Side-chain swaps in a minibinder against a Pseudomonas phage tail assembly chaperone

The surface that the binder covered on this Pseudomonas phage tail assembly chaperone centred on an exposed strand and the loops around it. It offered free backbone groups for hydrogen bonding and a largely nonpolar patch, with an aspartate at one end. All structures and binding outcomes described here were computed, and none was tested by experiment.

Target sequence: MMNIALVQDNLVVGLAMGDSLGEPIPEGMPVAIGWRFEGGQFSESLSVPVPVDQLAALERDWRDAEVSSTEWLVTRHRDEQDLQRATTLSSEQFAEVLTYRQELRDWPQSPDFPDREHRPIAPAWIAKQSQ

Starting binder, 94 residues: SLRYRAYVVLKDKNGKKKTYPVMEFDPEKPEGYTIEAPDDFPEEYKKLFKPNAKQPIPLPPGATPQEQMQWAYDVIKRHFPDIDIQRLILRPAN

Computed backbone of the complex, before any changes:
């Protein structure tokens, strides 16, 4: 099986064997998670903290997952409206989840990005919802 | 040290590929790996799962990431006899 690096934003974020959509690892090169891939070349990470670009990629992954995980709340609300049923969320709660999802979409353009301590804050009631 | 989660990509009877998490390990403490058959794992492999296949496969200190990958592949094949792994994927475990 061929060794493959899974690359995201010039960072090796995973390793694979077999047929994979990724960058082939040259034979004998000990490519690891945390290495860089830039200009068609792998390079070992220096003995320094994770670069800001690598932190940015991880923070975008978090944002994408959070947008995806909240989509069902929007779909349910609109289905309930279309079926002319009492909605599970109040109109205020629905506006809050839409606002939160927009803040998530805008997060990478924030001057605080990718600082995890300044992430958009989810409405507290979301944790109580079950799908 | 970096812990890994290992995923296998398997084909179903219709030729569709699906990815399953099956194993976690720390290459600095390889004997402490965990392995499981996920709930939606194909029945032919879940039925043959050997959770107590404890004969250690050695992973030498200083093994390269590619050697660690091959070791994980071999461990998975011991616990799931005749598994047809299309792709093995390692990612950081959270």
């Amino acid at each position: 099986m061929m060794n493959i690096a899974l690359v995201q934003d010039n960072l090796v974020v995973g390793l694979a064997m077999g047929d994979s959509l990724g960058e082939p690892i040259p034979e004998g090169m000990p490519v690891a998670i945390g290495w860089r891939f830039e200009g068609g070349q792998f390079s070992e990470s220096l003995s320094v903290p994770v670069p800001v670009d690598q932190l940015a990629a991880l923070e975008r992954d978090w944002r994408d997952a959070e947008v995806s995980s909240t989509e069902w709340l929007v779909t349910r609300h609109r289905d309930e409206q279309d079926l002319q049923r009492a909605t599970t969320l109040s109109s205020e709660q629905f506006a809050e989840v839409l606002t939160y999802r927009q803040e998530l979409r805008d997060w990478p353009q924030s001057p605080d990005f990718p600082d995890r301590e300044h992430r958009p804050i989810a409405p507290a009631w979301i944790a109580k919802q079950s799908q | 040290s970096l812990r890994y989660r290992a995923y296998v990509v398997l084909k179903d009877k219709n030729g569709k590929k699906k990815t399953y998490p099956v194993m976690e390990f720390d290459p600095e403490k390889p004997e402490g790996y965990t392995i499981e058959a996920p709930d939606d794992f194909p029945e032919e492999y879940k039925k043959l799962f050997k959770p107590n296949a404890k004969q250690p496969i050695p992973l030498p200190p200083g093994a390269t990431p590619q050697e660690q990958m091959q070791w994980a592949y071999d461990v998975i094949k011991r616990h799931f006899p005749d598994i047809d792994i299309q792709r093995l994927i390692l990612r950081p475990a959270n």

The binder's fourth strand paired with the target's backbone at Leu15 and Met17, while its second helix lay across those residues and the target loop from Pro30 to Ala32. Each variant was made from, and compared with, the best design so far, called the incumbent. All swaps were in the binder.

(1) Swapping tyrosine 73 to isoleucine and arginine 91 to aspartate greatly reduced predicted binding. In the second helix, Tyr73 had rested on the target's Met1, whereas the shorter isoleucine met Met17 instead. Position 91, on the fourth strand, had only grazed the target and now touched less of it, and the binder's Leu88 stopped packing against Met17. Losing the ring or reversing the charge could have been responsible.

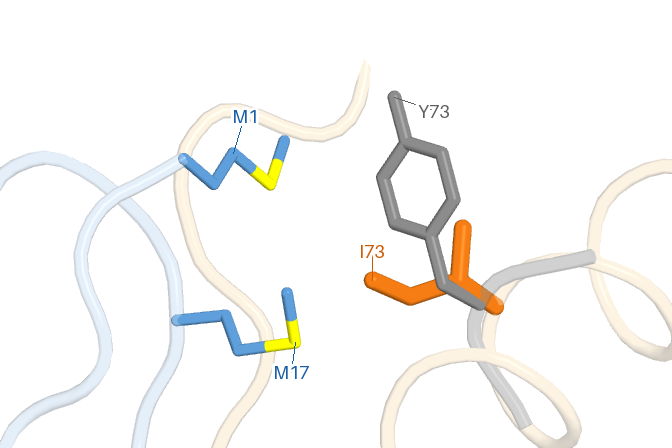
Tyrosine 73 to isoleucine beside the target's Met1 and Met17, with the old side chain gray, the new one orange and target residues blue. Throughout, dashed lines are the polar contacts of just the one model drawn; the text counts only contacts that most of the models share.

(2) Leucine 2 to valine, methionine 69 to phenylalanine and arginine 87 to tyrosine gave a much poorer predicted binder, with no reliable placement on the target. Leu2, in a loop, had been peripheral. Helical Met69 had covered the target's Leu15, Ala16 and Met17, and Arg87, on the fourth strand, had hydrogen-bonded to the backbone of Asp19. Rigid rings may have fitted poorly where flexible chains had lain.

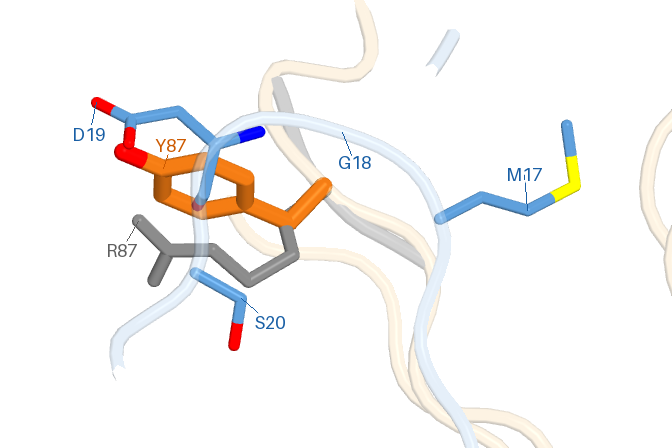
Arginine 87 to tyrosine near target residues Met17 to Ser20, with the variant laid onto the earlier pose.

(3) With proline 65 to tyrosine, glutamine 66 to arginine and arginine 87 to serine, predicted binding fell sharply. Early in the second helix, Pro65 had nestled against the target's Pro30, Val31 and Ala32, while Gln66 had packed on Asn3 and Pro30 and hydrogen-bonded to the Val31 backbone. No dependable complex emerged, perhaps because larger residues crowded this loop, although the swap beside Asp19 could also have contributed.

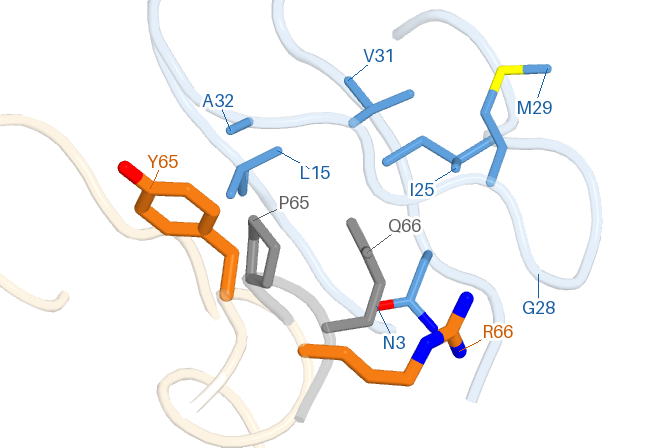
Proline 65 to tyrosine and glutamine 66 to arginine, with target residues including Asn3, Leu15, Val31 and Ala32.

(4) Changing glutamine 66 to methionine, isoleucine 89 to alanine and leucine 90 to methionine also made a far poorer predicted binder, whose position was uncertain. Methionine lacks the amide with which Gln66 had bonded to the target's Val31. On the fourth strand, Ile89 had only brushed the target and Leu90 had paired with Leu15 through its backbone, so those swaps may have acted by loosening the strand.

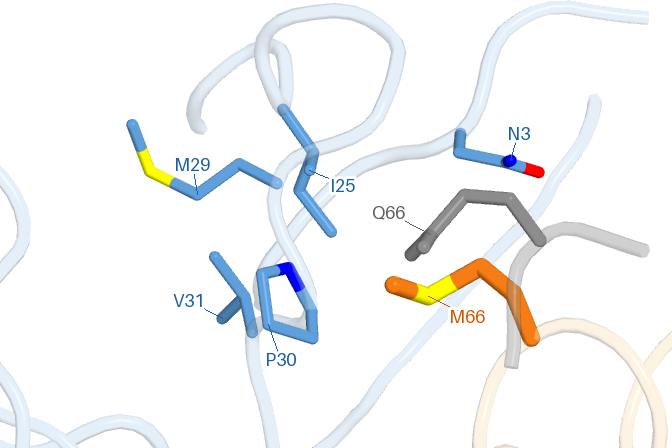
Glutamine 66 to methionine among the target's Asn3, Ile25, Met29, Pro30 and Val31.

(5) Glycine 32 to glutamine, combined with proline 65 to serine, reduced predicted binding severely and left no convincing binding mode. The binder's Gly32 lay in a loop without steady target contact, which made the loss of the proline ring against the target's Pro30 to Ala32 the more direct explanation. Replacing a loop glycine can, however, strain a fold.

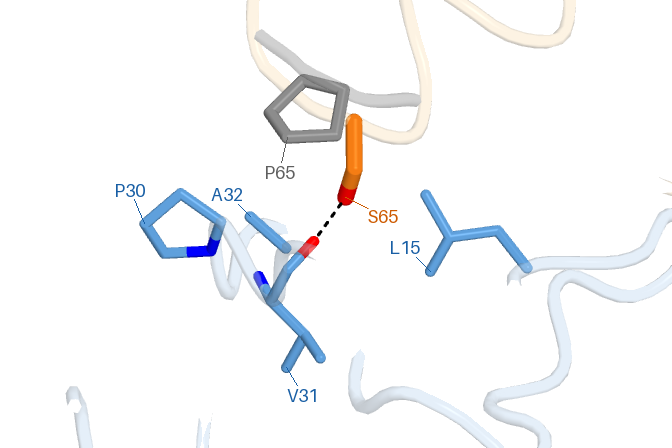
Proline 65 to serine beside the target's Leu15, Pro30, Val31 and Ala32.

(6) The variant carrying glutamine 70 to lysine and isoleucine 89 to tyrosine was a much poorer predicted binder and could not be placed with confidence. Helical Gln70 had barely reached the target's Met17, and Ile89 had lightly touched Leu6, Leu15 and Ala16. Such faint contacts did not explain the drop, though added charge or bulk near a nonpolar patch might have.

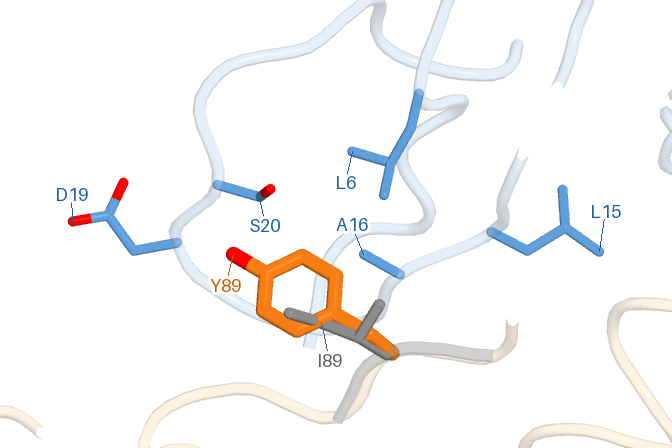
Isoleucine 89 to tyrosine near the target's Leu6, Leu15 and Ala16, with the variant superposed on the earlier pose.

(7) Glutamine 66 to phenylalanine, glutamine 70 to tyrosine and glutamine 86 to threonine together caused a large reduction in predicted binding. No trustworthy pose remained. Gln70 and the strand residue Gln86 had only skimmed the target, but Gln66 had supplied a hydrogen bond to Val31 that phenylalanine's side chain could not. The new rings may also have overfilled the helix face.

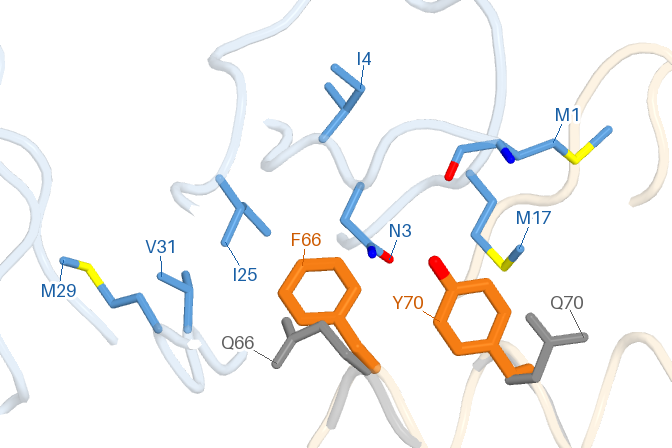
Glutamine 66 to phenylalanine and glutamine 70 to tyrosine, laid onto the earlier pose near the target's Met1, Asn3, Met17 and Val31.

(8) Predicted binding was reduced by tyrosine 4 to phenylalanine, isoleucine 89 to tyrosine and leucine 90 to isoleucine. Phe4, on the first strand, still leaned on the target's Ile33. Tyr89 now packed on Leu6 and Ala16, and Ile90 kept the backbone bond to Leu15 while adding packing on Leu15 and Ile33. The binder's Leu88, however, lost its packing on Met17. Extra nonpolar contact did not guarantee a better fit.

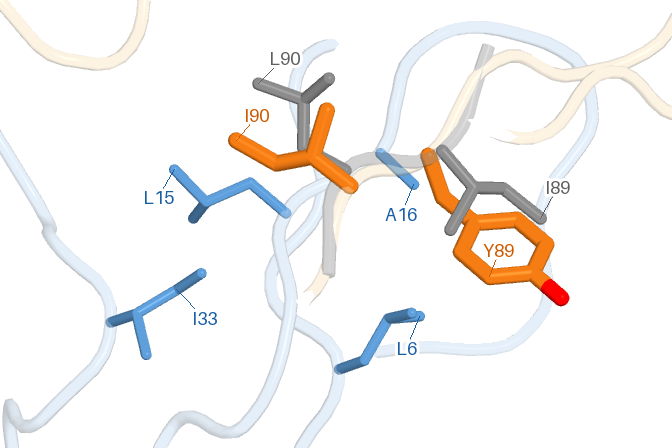
Leucine 90 to isoleucine and isoleucine 89 to tyrosine with the target's Leu6, Leu15, Ala16 and Ile33.

(9) Swapping isoleucine 85 to leucine, leucine 88 to glutamine and isoleucine 89 to lysine left predicted binding greatly reduced, without a credible complex. Ile85, in the loop before the fourth strand, had scarcely touched the target's Met1. Leu88 had engaged Met17 through both backbone and side chain. Polar residues at 88 and 89 probably made this strand costlier to bury against the target.

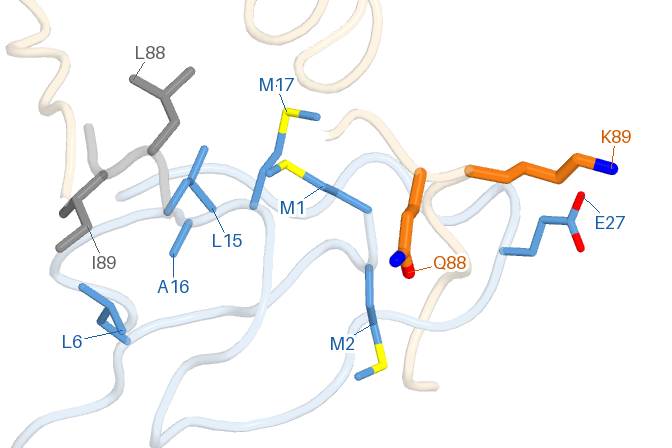
Leucine 88 to glutamine and isoleucine 89 to lysine, overlaid on the earlier pose near the target's Leu6, Leu15, Ala16 and Met17.

(10) Glutamine 66 to tryptophan with arginine 87 to tyrosine produced a far poorer predicted binder that found no well-defined position. Both original side chains had hydrogen-bonded to the target's backbone, at Val31 and Asp19 respectively. Bulky aromatics may have been unable to reproduce that geometry, but their separate effects were unresolved.

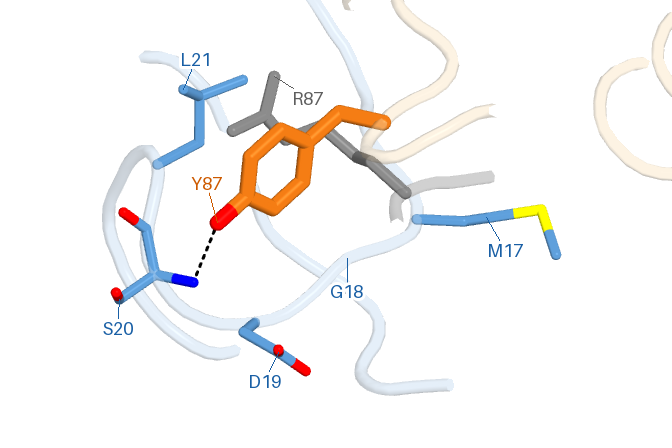
Arginine 87 to tyrosine alongside target residues Met17 to Leu21.

(11) When glutamine 55 to proline accompanied proline 65 to serine, predicted binding dropped steeply, and the pose was again unreliable. Gln55 sat in a loop with no steady target contact. The resemblance to variant 5 strengthened the inference that Pro65's packing on the target loop mattered, although a new proline could itself have distorted the binder.

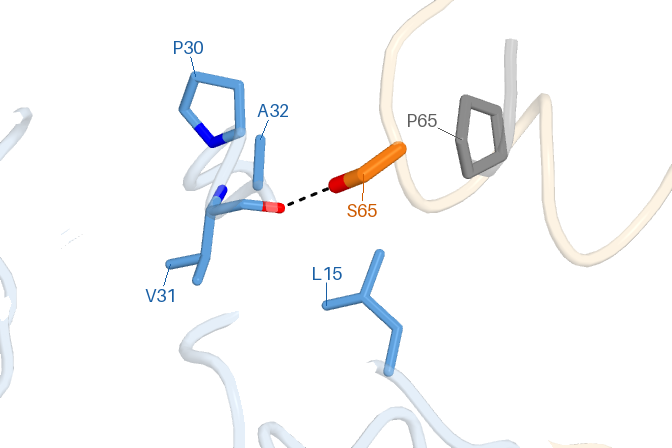
Proline 65 to serine facing the target's Leu15 and Pro30 to Ala32.

(12) Tyrosine 4 to tryptophan, proline 65 to tyrosine and arginine 87 to lysine made a much poorer predicted binder, with no secure placement. The first two swaps enlarged residues that had rested on the target's Ile33 and on Pro30 to Ala32, possibly causing crowding. Keeping a positive charge near Asp19 was not enough to preserve the complex.

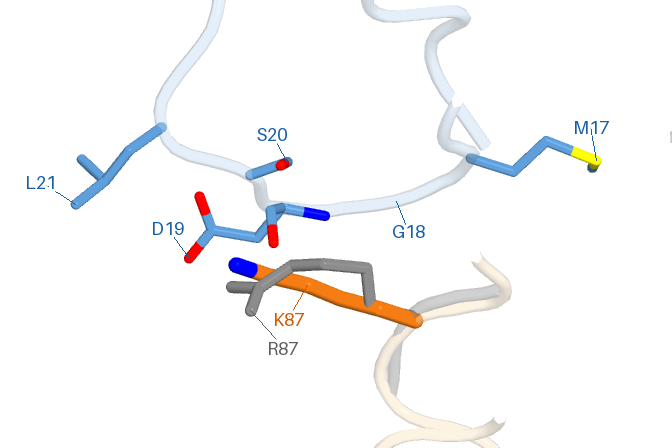
Arginine 87 to lysine near target residues Met17 to Leu21, with the variant laid onto the earlier pose.

(13) Arginine 87 to threonine and isoleucine 89 to threonine improved predicted binding, and this variant became the incumbent. Thr87 retained the packing and backbone hydrogen bond at the target's Asp19, so arginine was dispensable there. Thr89 remained in light contact with Leu6, Leu15 and Ala16. The binder's Leu88 lost its packing on Met17, suggesting that this loss alone did not explain variants 1 and 8. Threonine's preference for strands may have helped at 87, but neither swap was isolated.

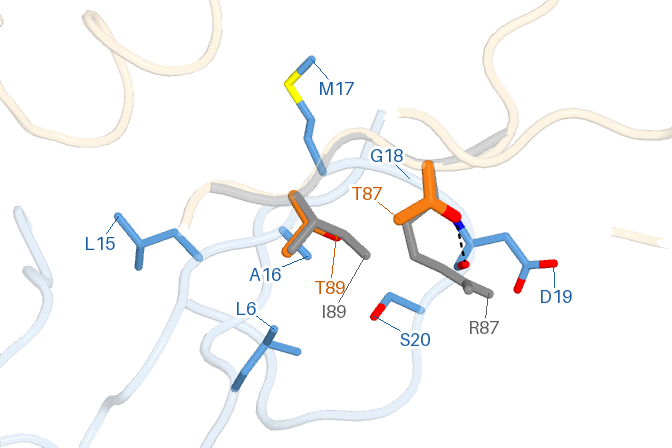
Arginine 87 to threonine and isoleucine 89 to threonine near the target's Leu6 and Leu15 to Ser20, with the old binder laid onto the new pose.

(14) Tyrosine 73 to phenylalanine, threonine 87 to valine and threonine 89 to isoleucine yielded a better predicted binder, and all three were carried forward. Phe73 covered the target's Met1 and Met17, as the incumbent's tyrosine had. Val87 gave up the hydrogen bond to Asp19 but packed on Asp19 and Ser20, the restored Ile89 stayed marginal, and Leu88 regained its packing on Met17. The target's Asp19 also lost a salt bridge from the binder's Lys17 and a backbone bond from Gln86. Nonpolar fit apparently outweighed these polar losses.

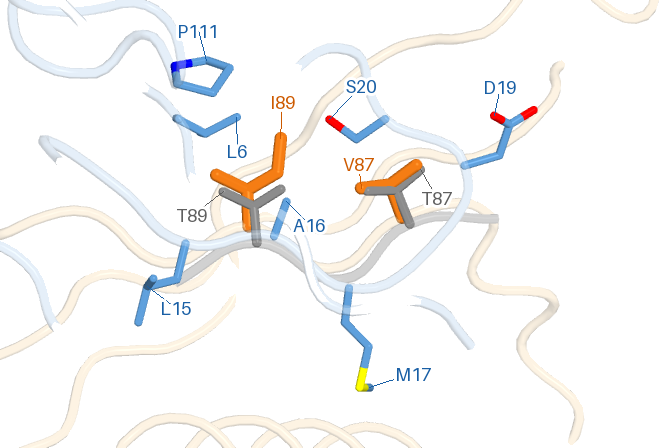
Threonine 87 to valine and threonine 89 to isoleucine, with target residues including Leu15, Met17, Asp19 and Ser20.

(15) Swapping leucine 2 to valine, leucine 88 to alanine and leucine 90 to alanine reduced predicted binding heavily and left the pose in doubt. Leu2 had only grazed the target's Ile33, but Leu88 and Leu90 had paired with Met17 and Leu15. Alanine can make the same backbone bonds, so lost side-chain packing or a less stable strand was the likelier cause.

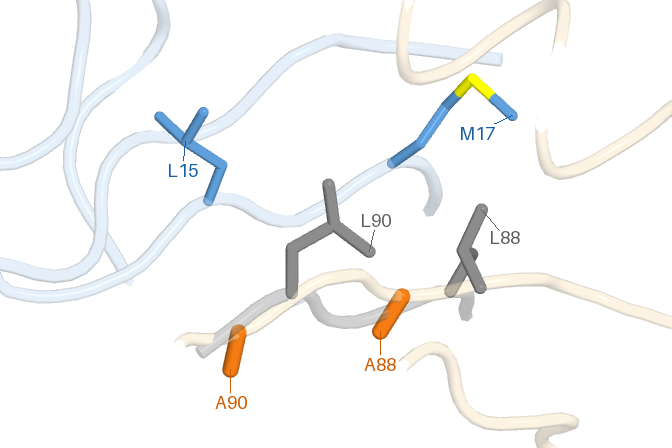
Leucine 88 to alanine and leucine 90 to alanine opposite the target's Leu15 and Met17, superposed on the earlier pose.

(16) Proline 65 to tyrosine and arginine 91 to tyrosine gave a far poorer predicted binder. Tyr65 lay on the target's Leu15 and Ala32, away from Pro30 and Val31. The binder's Thr64 and Gln66 lost their packing on Pro30, and Gln66 its bond to Val31, as though the ring had pushed the helix off the loop. In the incumbent, Arg91 had bonded to the target's Pro111 backbone and packed on Asp112, whereas Tyr91 settled on Leu6, Val13 and Gly14.

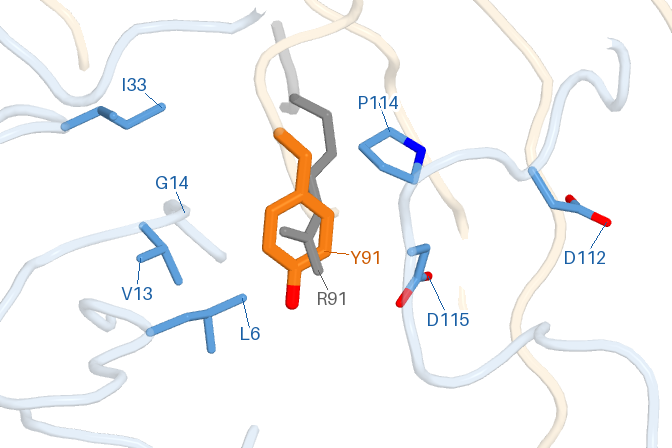
Arginine 91 to tyrosine, with target residues including Leu6, Val13, Gly14 and Asp112.

(17) With asparagine 14 to aspartate, glutamate 44 to glycine and glutamine 86 to leucine, predicted binding was essentially unchanged, and the incumbent was kept. Position 14, in a loop, and position 44, in the first helix, had no steady target contact before or after. Leu86, like the glutamine, merely skirted the target's Met1 and Met17 to Asp19, so the swaps had little to disturb.

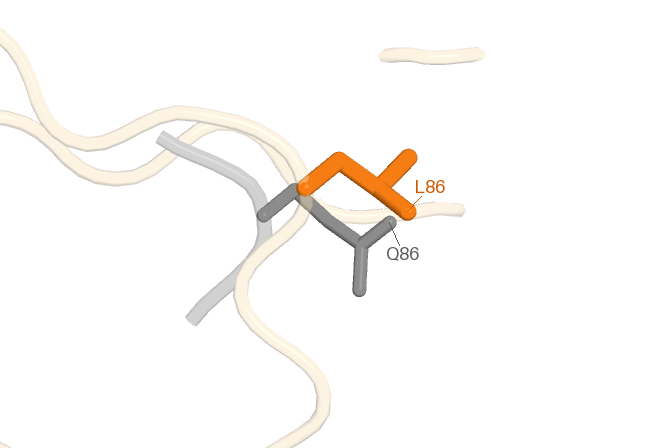
Glutamine 86 to leucine, with no target residue near enough to be drawn.

Variant 14 was the best design overall, a better predicted binder than the start with a confidently modelled interface. Its net swaps were tyrosine 73 to phenylalanine and arginine 87 to valine.

Final binder: SLRYRAYVVLKDKNGKKKTYPVMEFDPEKPEGYTIEAPDDFPEEYKKLFKPNAKQPIPLPPGATPQEQMQWAFDVIKRHFPDIDIQVLILRPAN

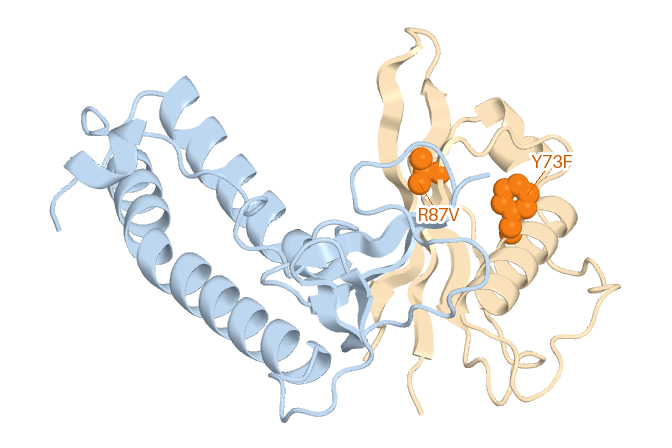
The final complex, with the target pale blue, the binder pale orange and side chains that differ from the start as orange spheres.

The predictions favored a binder strand paired with the target's Leu15 and Met17, carrying leucines at 88 and 90 and a small branched residue, valine or threonine, at 87 beside Asp19. On the helix, they favored compact Pro65 and the amide of Gln66 against the target's Pro30 to Ala32, flexible Met69 over the target strand, and an aromatic ring at 73 over Met1 and Met17. At the other end, the binder's Tyr4 and Pro92 covered Ile33, while its Tyr7, Thr19 and Arg91 reached the target's Gln109 to Asp112, with Tyr7 and Arg91 hydrogen-bonding to the backbone.

Because swaps always came in groups, these preferences remained inferences. The predictions argued against replacing Pro65, Gln66 or Arg91, placing large rings at 69, 87 or 89, making position 88 polar, or trimming the strand leucines to alanine.